The surface this binder covers is mostly helical, a stretch of leucines and other greasy side chains interspersed with charged and polar ones. It belongs to a DUF2383 domain-containing protein from the PVC group of bacteria.

Here is the target: MSFNQTREILDHAQNFHRRLIRFYLSLRDSATDEITLKLIDDLVEHEKQLEHRLADYEDDATSDTMDTFFKYMIATTDQTFENYFIPERVDVDYVIKAARDFDEHLTRFYDVMTKRAASAHVREMLENLRQLEQREQLALSKLMVTLQEA

And here is the starting design, an 80-residue minibinder: DDDSKKTKKRLIKILILNEFLFRRTSSFYIEELRFLLRSASNGGDDSPDDLRDLSREFYRFTKDYLKKQKKLLEALKKAS

Every structure and change in binding described here is computed, with nothing measured at the bench. Each step makes one substitution in the parent, meaning the best design so far.

Does K13L improve on the starting design, where the binder's Lys13, in its first helix, rests against the target's Ile35 and Leu147? No, the prediction is a regression. Leucine keeps the Ile35 contact but loses Leu147, which the binder's Leu17 picks up. Lysine's longer chain may be better at spanning the two.

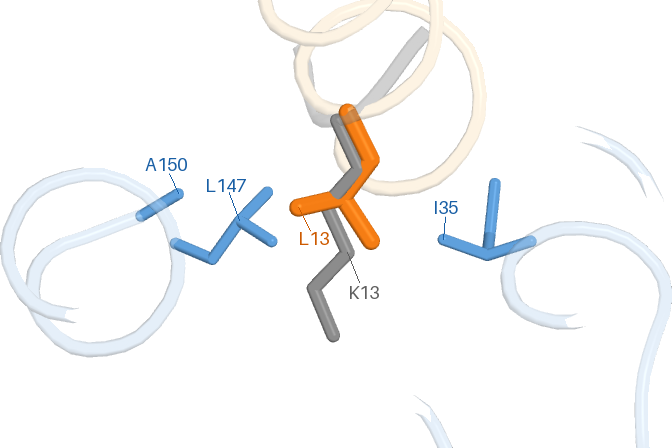
K13L beside the target's Ile35, Leu147 and Ala150, with the old side chain gray, the new one orange and target residues blue. Here and below, any dashes link polar atoms that lie close in one sampled model; only those that persist from model to model count as bonds in the text.

The binder's Asn18 hydrogen-bonds to the target's Lys38. Does N18W make it bind better? No, predicted binding is far worse. No reliable pose emerges, so there are no new contacts to interpret. Tryptophan probably gives up the hydrogen bond and is too bulky for the spot.

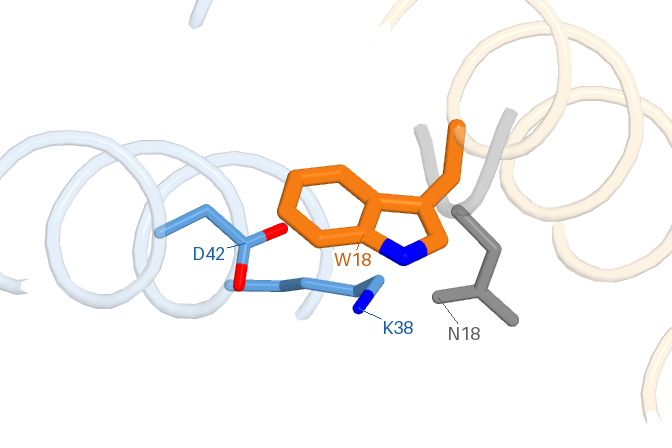
N18W laid onto the parent's pose, near the target's Lys38 and Asp42.

Does F28Q, which replaces a binder ring lying against the target's Arg53, weaken or strengthen the association? It is predicted to weaken it. Glutamine settles against the target's His46 and Leu50 instead, where a polar amide is likely a poor substitute for a broad hydrophobic ring.

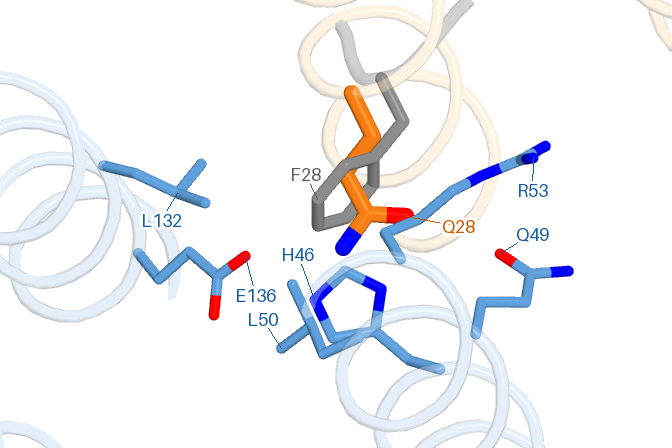
F28Q among target residues including His46, Leu50 and Arg53.

Leu21 of the binder touches the target's Asp42. Is L21F an improvement? Yes, a large predicted improvement, and this variant becomes the parent. Phenylalanine keeps Asp42 and also reaches the target's Leu39, Leu43 and His46, apparently filling space that leucine leaves empty. Elsewhere, binder Leu17 meets target Leu147 and binder Thr25 meets target Gln49, while binder Glu32 loses its salt bridge to target Arg53.

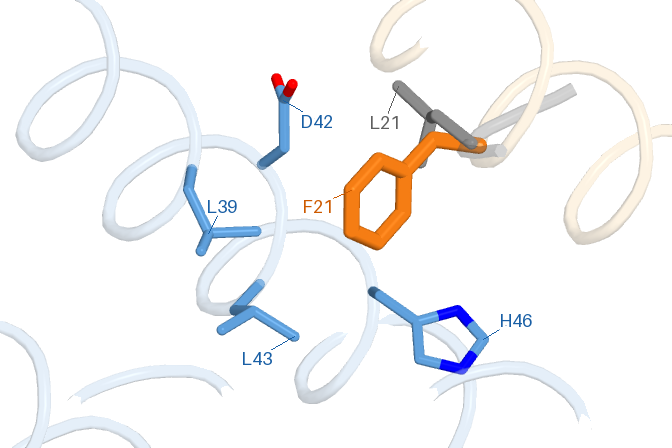
L21F with the target's Leu39, Asp42, Leu43 and His46.

Next door, the binder's Phe20 sits on the target's Ala139, Leu140 and Leu143. Does F20K make for better binding? No, computed binding falls sharply, and the variant cannot be placed with confidence. The likely trouble is a charge pushed onto a nonpolar patch that cannot compensate for it.

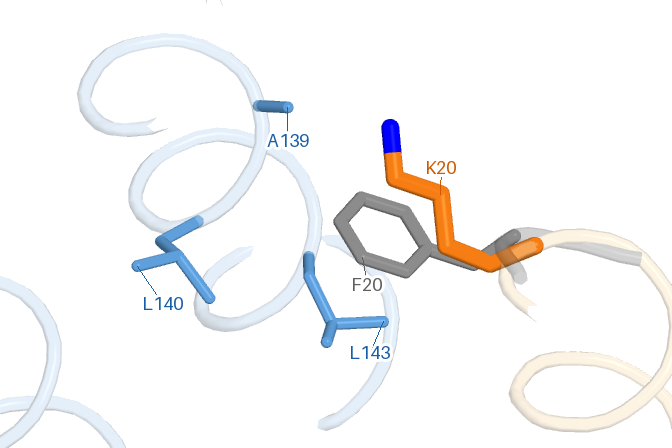
F20K with the target's Ala139, Leu140 and Leu143.

Does I14L, at a binder residue touching the target's Ile35 and Lys38, loosen or tighten the association? It loosens the modelled association. Leucine touches the same partners, while the distant binder Phe28 trades target Gln49 for Leu132. These contacts offer no clear explanation.

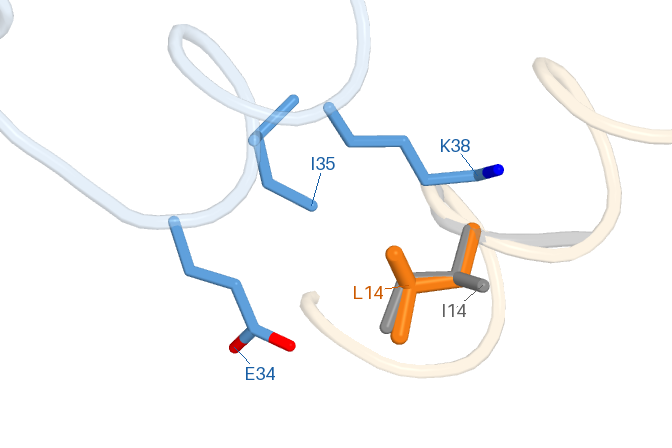
I14L near the target's Glu34, Ile35 and Lys38.

In the current parent, the binder's Arg24 leans on the target's His46. Does R24Q represent an improvement? Yes, predicted binding improves, and the parent now carries both L21F and R24Q. Glutamine lies against the target's Glu136. Among other shifts, binder Thr25 moves its hydrogen bond from target Gln49 to His46, and binder Phe28 leaves Gln49 for target Leu132. A shorter, neutral side chain may let its neighbors settle more comfortably.

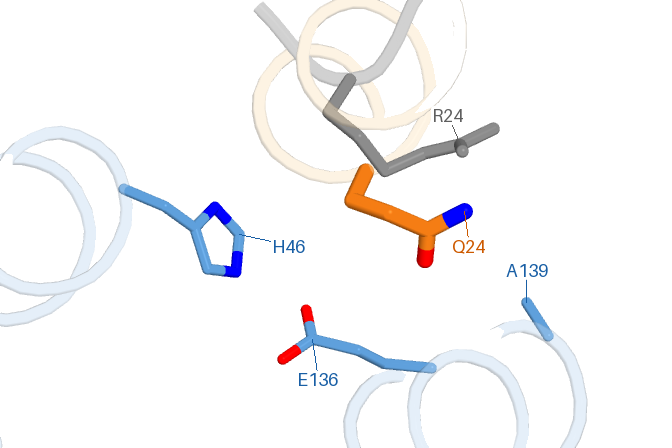
R24Q with the target's His46, Glu136 and Ala139.

The binder's Phe28 now nestles among the target's His46, Leu50, Leu132 and Glu133. Does F28W make it bind better? No, predicted binding stays about the same, so the parent is kept. Tryptophan gives up His46 and adds the target's Leu54 and Leu129. Taken with the glutamine result, this suggests a site that suits a large aromatic group without rewarding extra size.

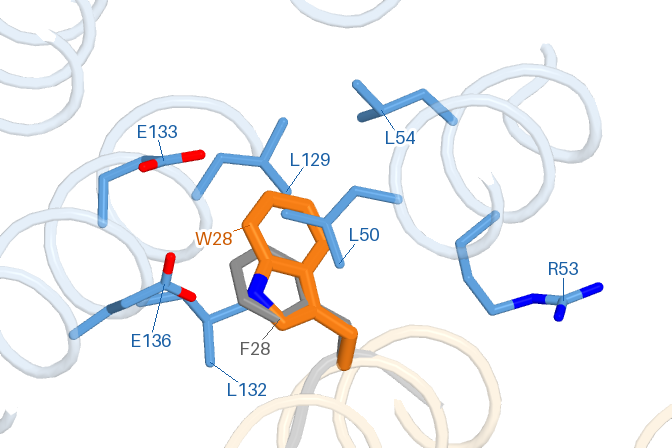
F28W among target residues including Leu50, Leu54, Leu129 and Leu132.

Does I12L, where the binder only grazes the target's Ala150, weaken or strengthen the association? Neither, according to the prediction. Leucine makes fuller contact with Ala150, but this spot is probably too peripheral to matter much.

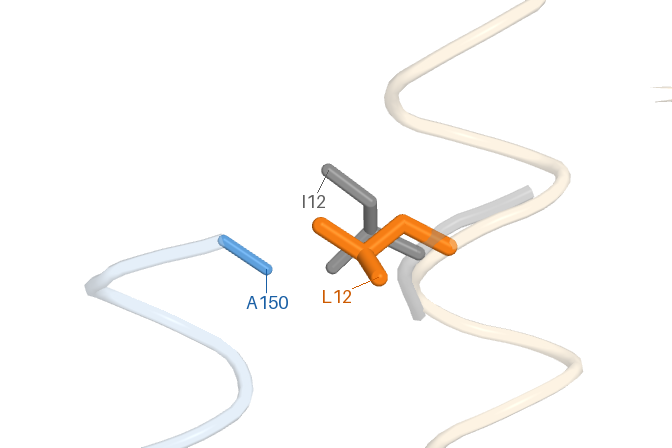
I12L beside the target's Ala150.

The binder's Glu31 hydrogen-bonds to the target's Asn128 and lies against both it and Leu132. Is E31W an improvement? No, it is a computed regression. Tryptophan adds the target's Tyr57, Met125 and Leu129 but loses the hydrogen bond. Binder Tyr29 also loses its bond to target Gln49, and binder Glu32 comes away from target Asp56 and Tyr57. The added surface seems not to repay the disruption.

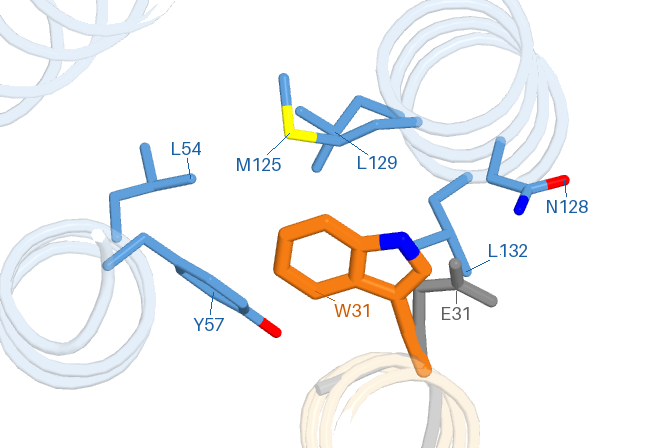
E31W among target residues including Tyr57, Met125, Asn128 and Leu132.

Over in the binder's second helix, Glu57 forms a salt bridge with the target's Arg53. Does E57P help binding? No, modelled binding holds about level. Proline only brushes Arg53, and binder Lys68 ends up near the like-charged target Lys38. The bridge appears dispensable, though proline's tendency to break helices makes it a surprising residue to get away with.

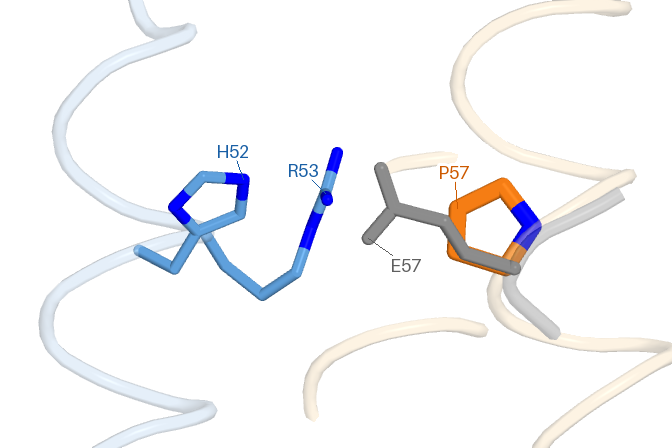
E57P near the target's His52 and Arg53.

Does N18F, replacing the binder asparagine that hydrogen-bonds to target Lys38, weaken or strengthen the association? The predicted association weakens. The ring cannot make that bond and only skims the target's Asp42. Further along, binder Glu31 loses target Asn128, while binder Phe35 gains target Glu124. Both aromatics tried at position 18 fare poorly, suggesting a preference for a small polar residue.

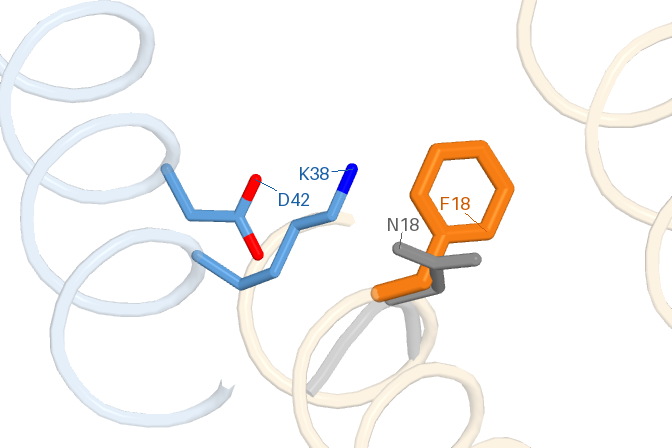
N18F with the target's Lys38 and Asp42.

The binder's Gln24 rests on the target's Glu136. Does Q24F improve on it? No, predicted binding regresses. Phenylalanine keeps Glu136 and adds the target's His46 and Ala139, but binder Thr25 switches its hydrogen bond from His46 to target Gln49, and binder Tyr29 loses its own bond to Gln49. The ring may crowd this polar network.

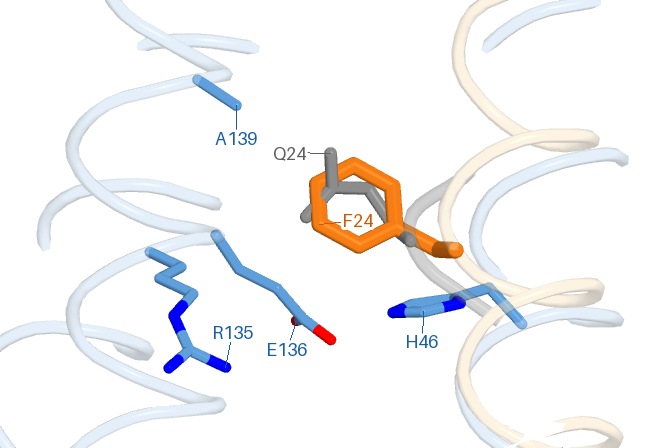
Q24F with the target's His46, Arg135, Glu136 and Ala139.

Does Q24D, changing that same glutamine beside target Glu136, make the binder hold on better? No, it is expected to bind worse. Aspartate gains a hydrogen bond to the target's His46, but it also puts a negative charge next to Glu136. Repulsion plausibly outweighs the new bond.

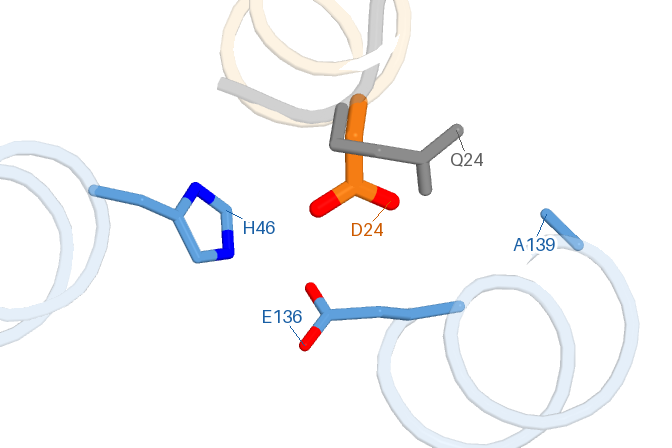
Q24D with the target's His46, Glu136 and Ala139.

The binder's Leu17 is tucked among the target's Lys38, Leu39, Leu143 and Leu147. Does L17E weaken or strengthen the association? It greatly weakens it in the prediction, leaving no trustworthy pose. Burying a carboxylate among leucines is probably too costly, even with a lysine nearby.

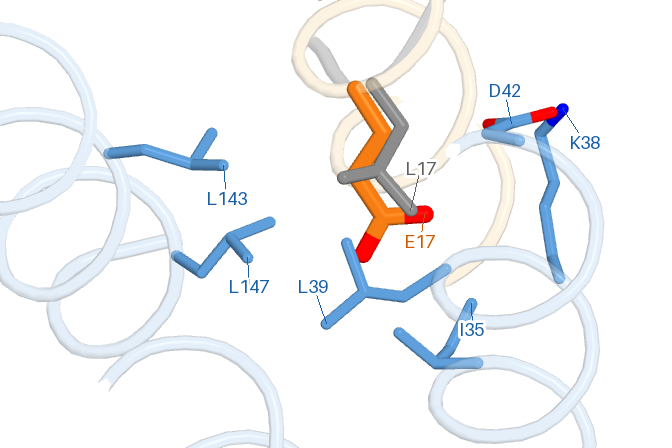
L17E laid onto the parent's pose, among target residues including Lys38, Leu39, Leu143 and Leu147.

Is I14V, which trims a binder side chain now touching the target's Lys38, an improvement? No, predicted binding is neither better nor worse. Valine keeps that contact, though binder Arg10 no longer lies snugly against target Glu34. Since valine is tolerated and leucine is less so, branching close to the backbone may matter here.

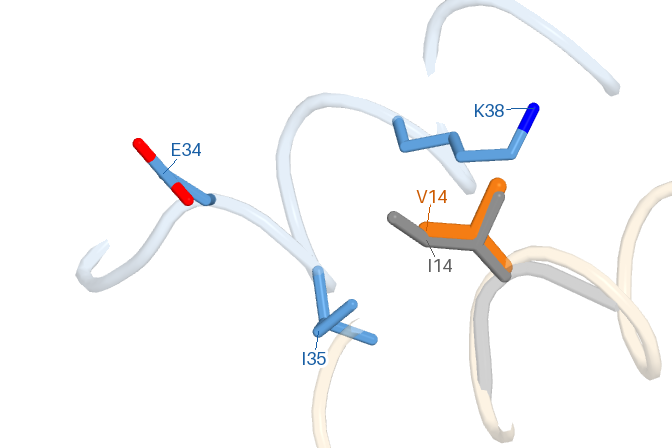
I14V near the target's Glu34, Ile35 and Lys38.

The binder's Tyr29 hydrogen-bonds to the target's Gln49 and Arg53 and lies along the arginine. Does Y29K make it bind better? No, computed binding drops. Lysine keeps the Gln49 bond but loses the one to Arg53, placing a positive charge beside it instead. That likely turns a favorable pairing into a repulsive one.

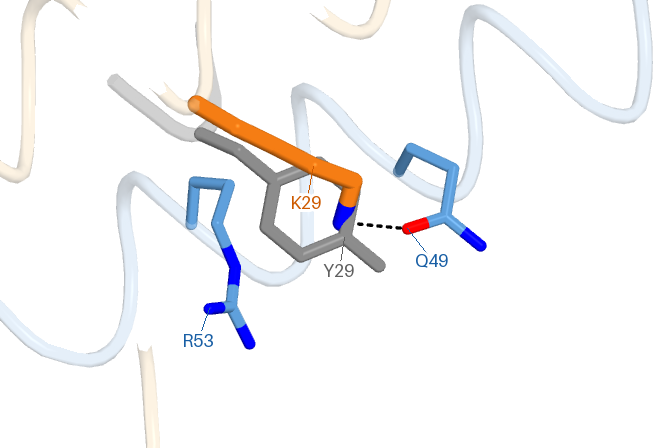
Y29K with the target's Gln49 and Arg53.

Does S27W, at a binder serine that just reaches the target's Leu132, weaken or strengthen the association? It weakens the modelled association. Tryptophan presses against the target's Leu132 and Arg135, but binder Thr25 and Tyr29 lose their respective hydrogen bonds to target His46 and Gln49. The bulk may nudge the helix out of place.

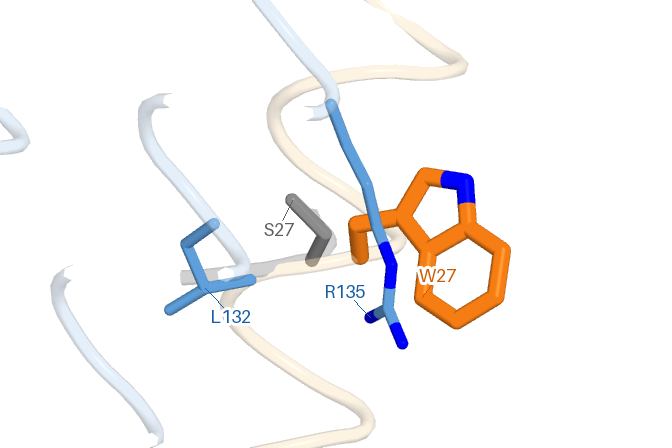
S27W with the target's Leu132 and Arg135.

Does F20W, enlarging the binder ring that covers the target's Ala139, Leu140 and Leu143, represent an improvement? No, a regression is predicted. Tryptophan keeps those partners and hydrogen-bonds to the backbone of Ala139, yet binder Thr25 and Tyr29 again lose their bonds to target His46 and Gln49. With lysine also faring badly, the patch seems to prefer something nonpolar and phenylalanine-sized.

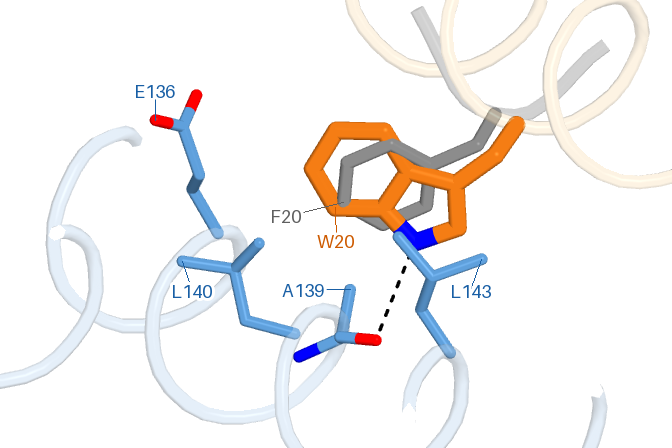
F20W with the target's Glu136, Ala139, Leu140 and Leu143.

The best design overall carries L21F and R24Q. It is predicted to bind far better than the start, with a confidently modelled interface.

Its sequence is: DDDSKKTKKRLIKILILNEFFFRQTSSFYIEELRFLLRSASNGGDDSPDDLRDLSREFYRFTKDYLKKQKKLLEALKKAS

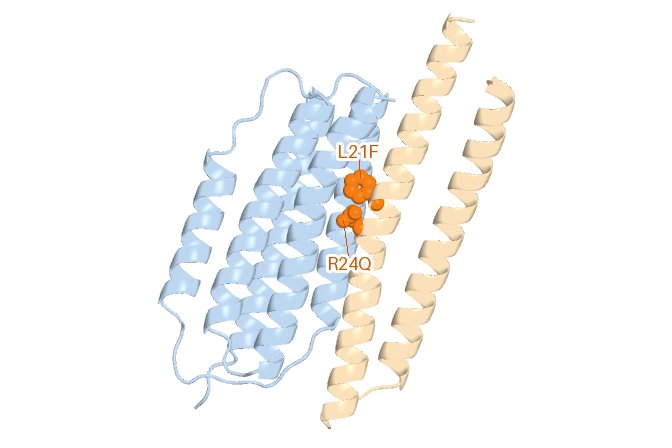
The final complex, with the target pale blue, the binder pale orange and the side chains from L21F and R24Q as orange spheres.

So what does this target want from a binder? The predictions favor one long helix with a hydrophobic core of contacts: Leu17 among the target's Leu39, Leu143 and Leu147, Phe20 on the patch around target Leu140, and Phe21 reaching target Leu39 and Leu43. Binder position 28 suits an aromatic, either phenylalanine or tryptophan, near the target's Leu50 and Leu132. Earlier in the helix, lysine is preferred to leucine at 13, and isoleucine or valine serves at 14.

Around that core, the predictions favor well-matched polar residues. Binder Asn18 pairs with target Lys38, a neutral Gln24 sits beside target Glu136, Tyr29 bonds to target Gln49 and Arg53, and Glu31 bonds to target Asn128. Binder positions 12 and 57 look more forgiving, on the evidence of one substitution each.

The predictions disfavor charge at binder positions 17 and 20, an acid facing the target's Glu136, and a base facing its Arg53. They also disfavor aromatic rings at binder positions 18, 24, 27 and 31, or a larger ring at 20. Several of those rings touch more of the target, yet existing hydrogen bonds are lost and predicted binding falls.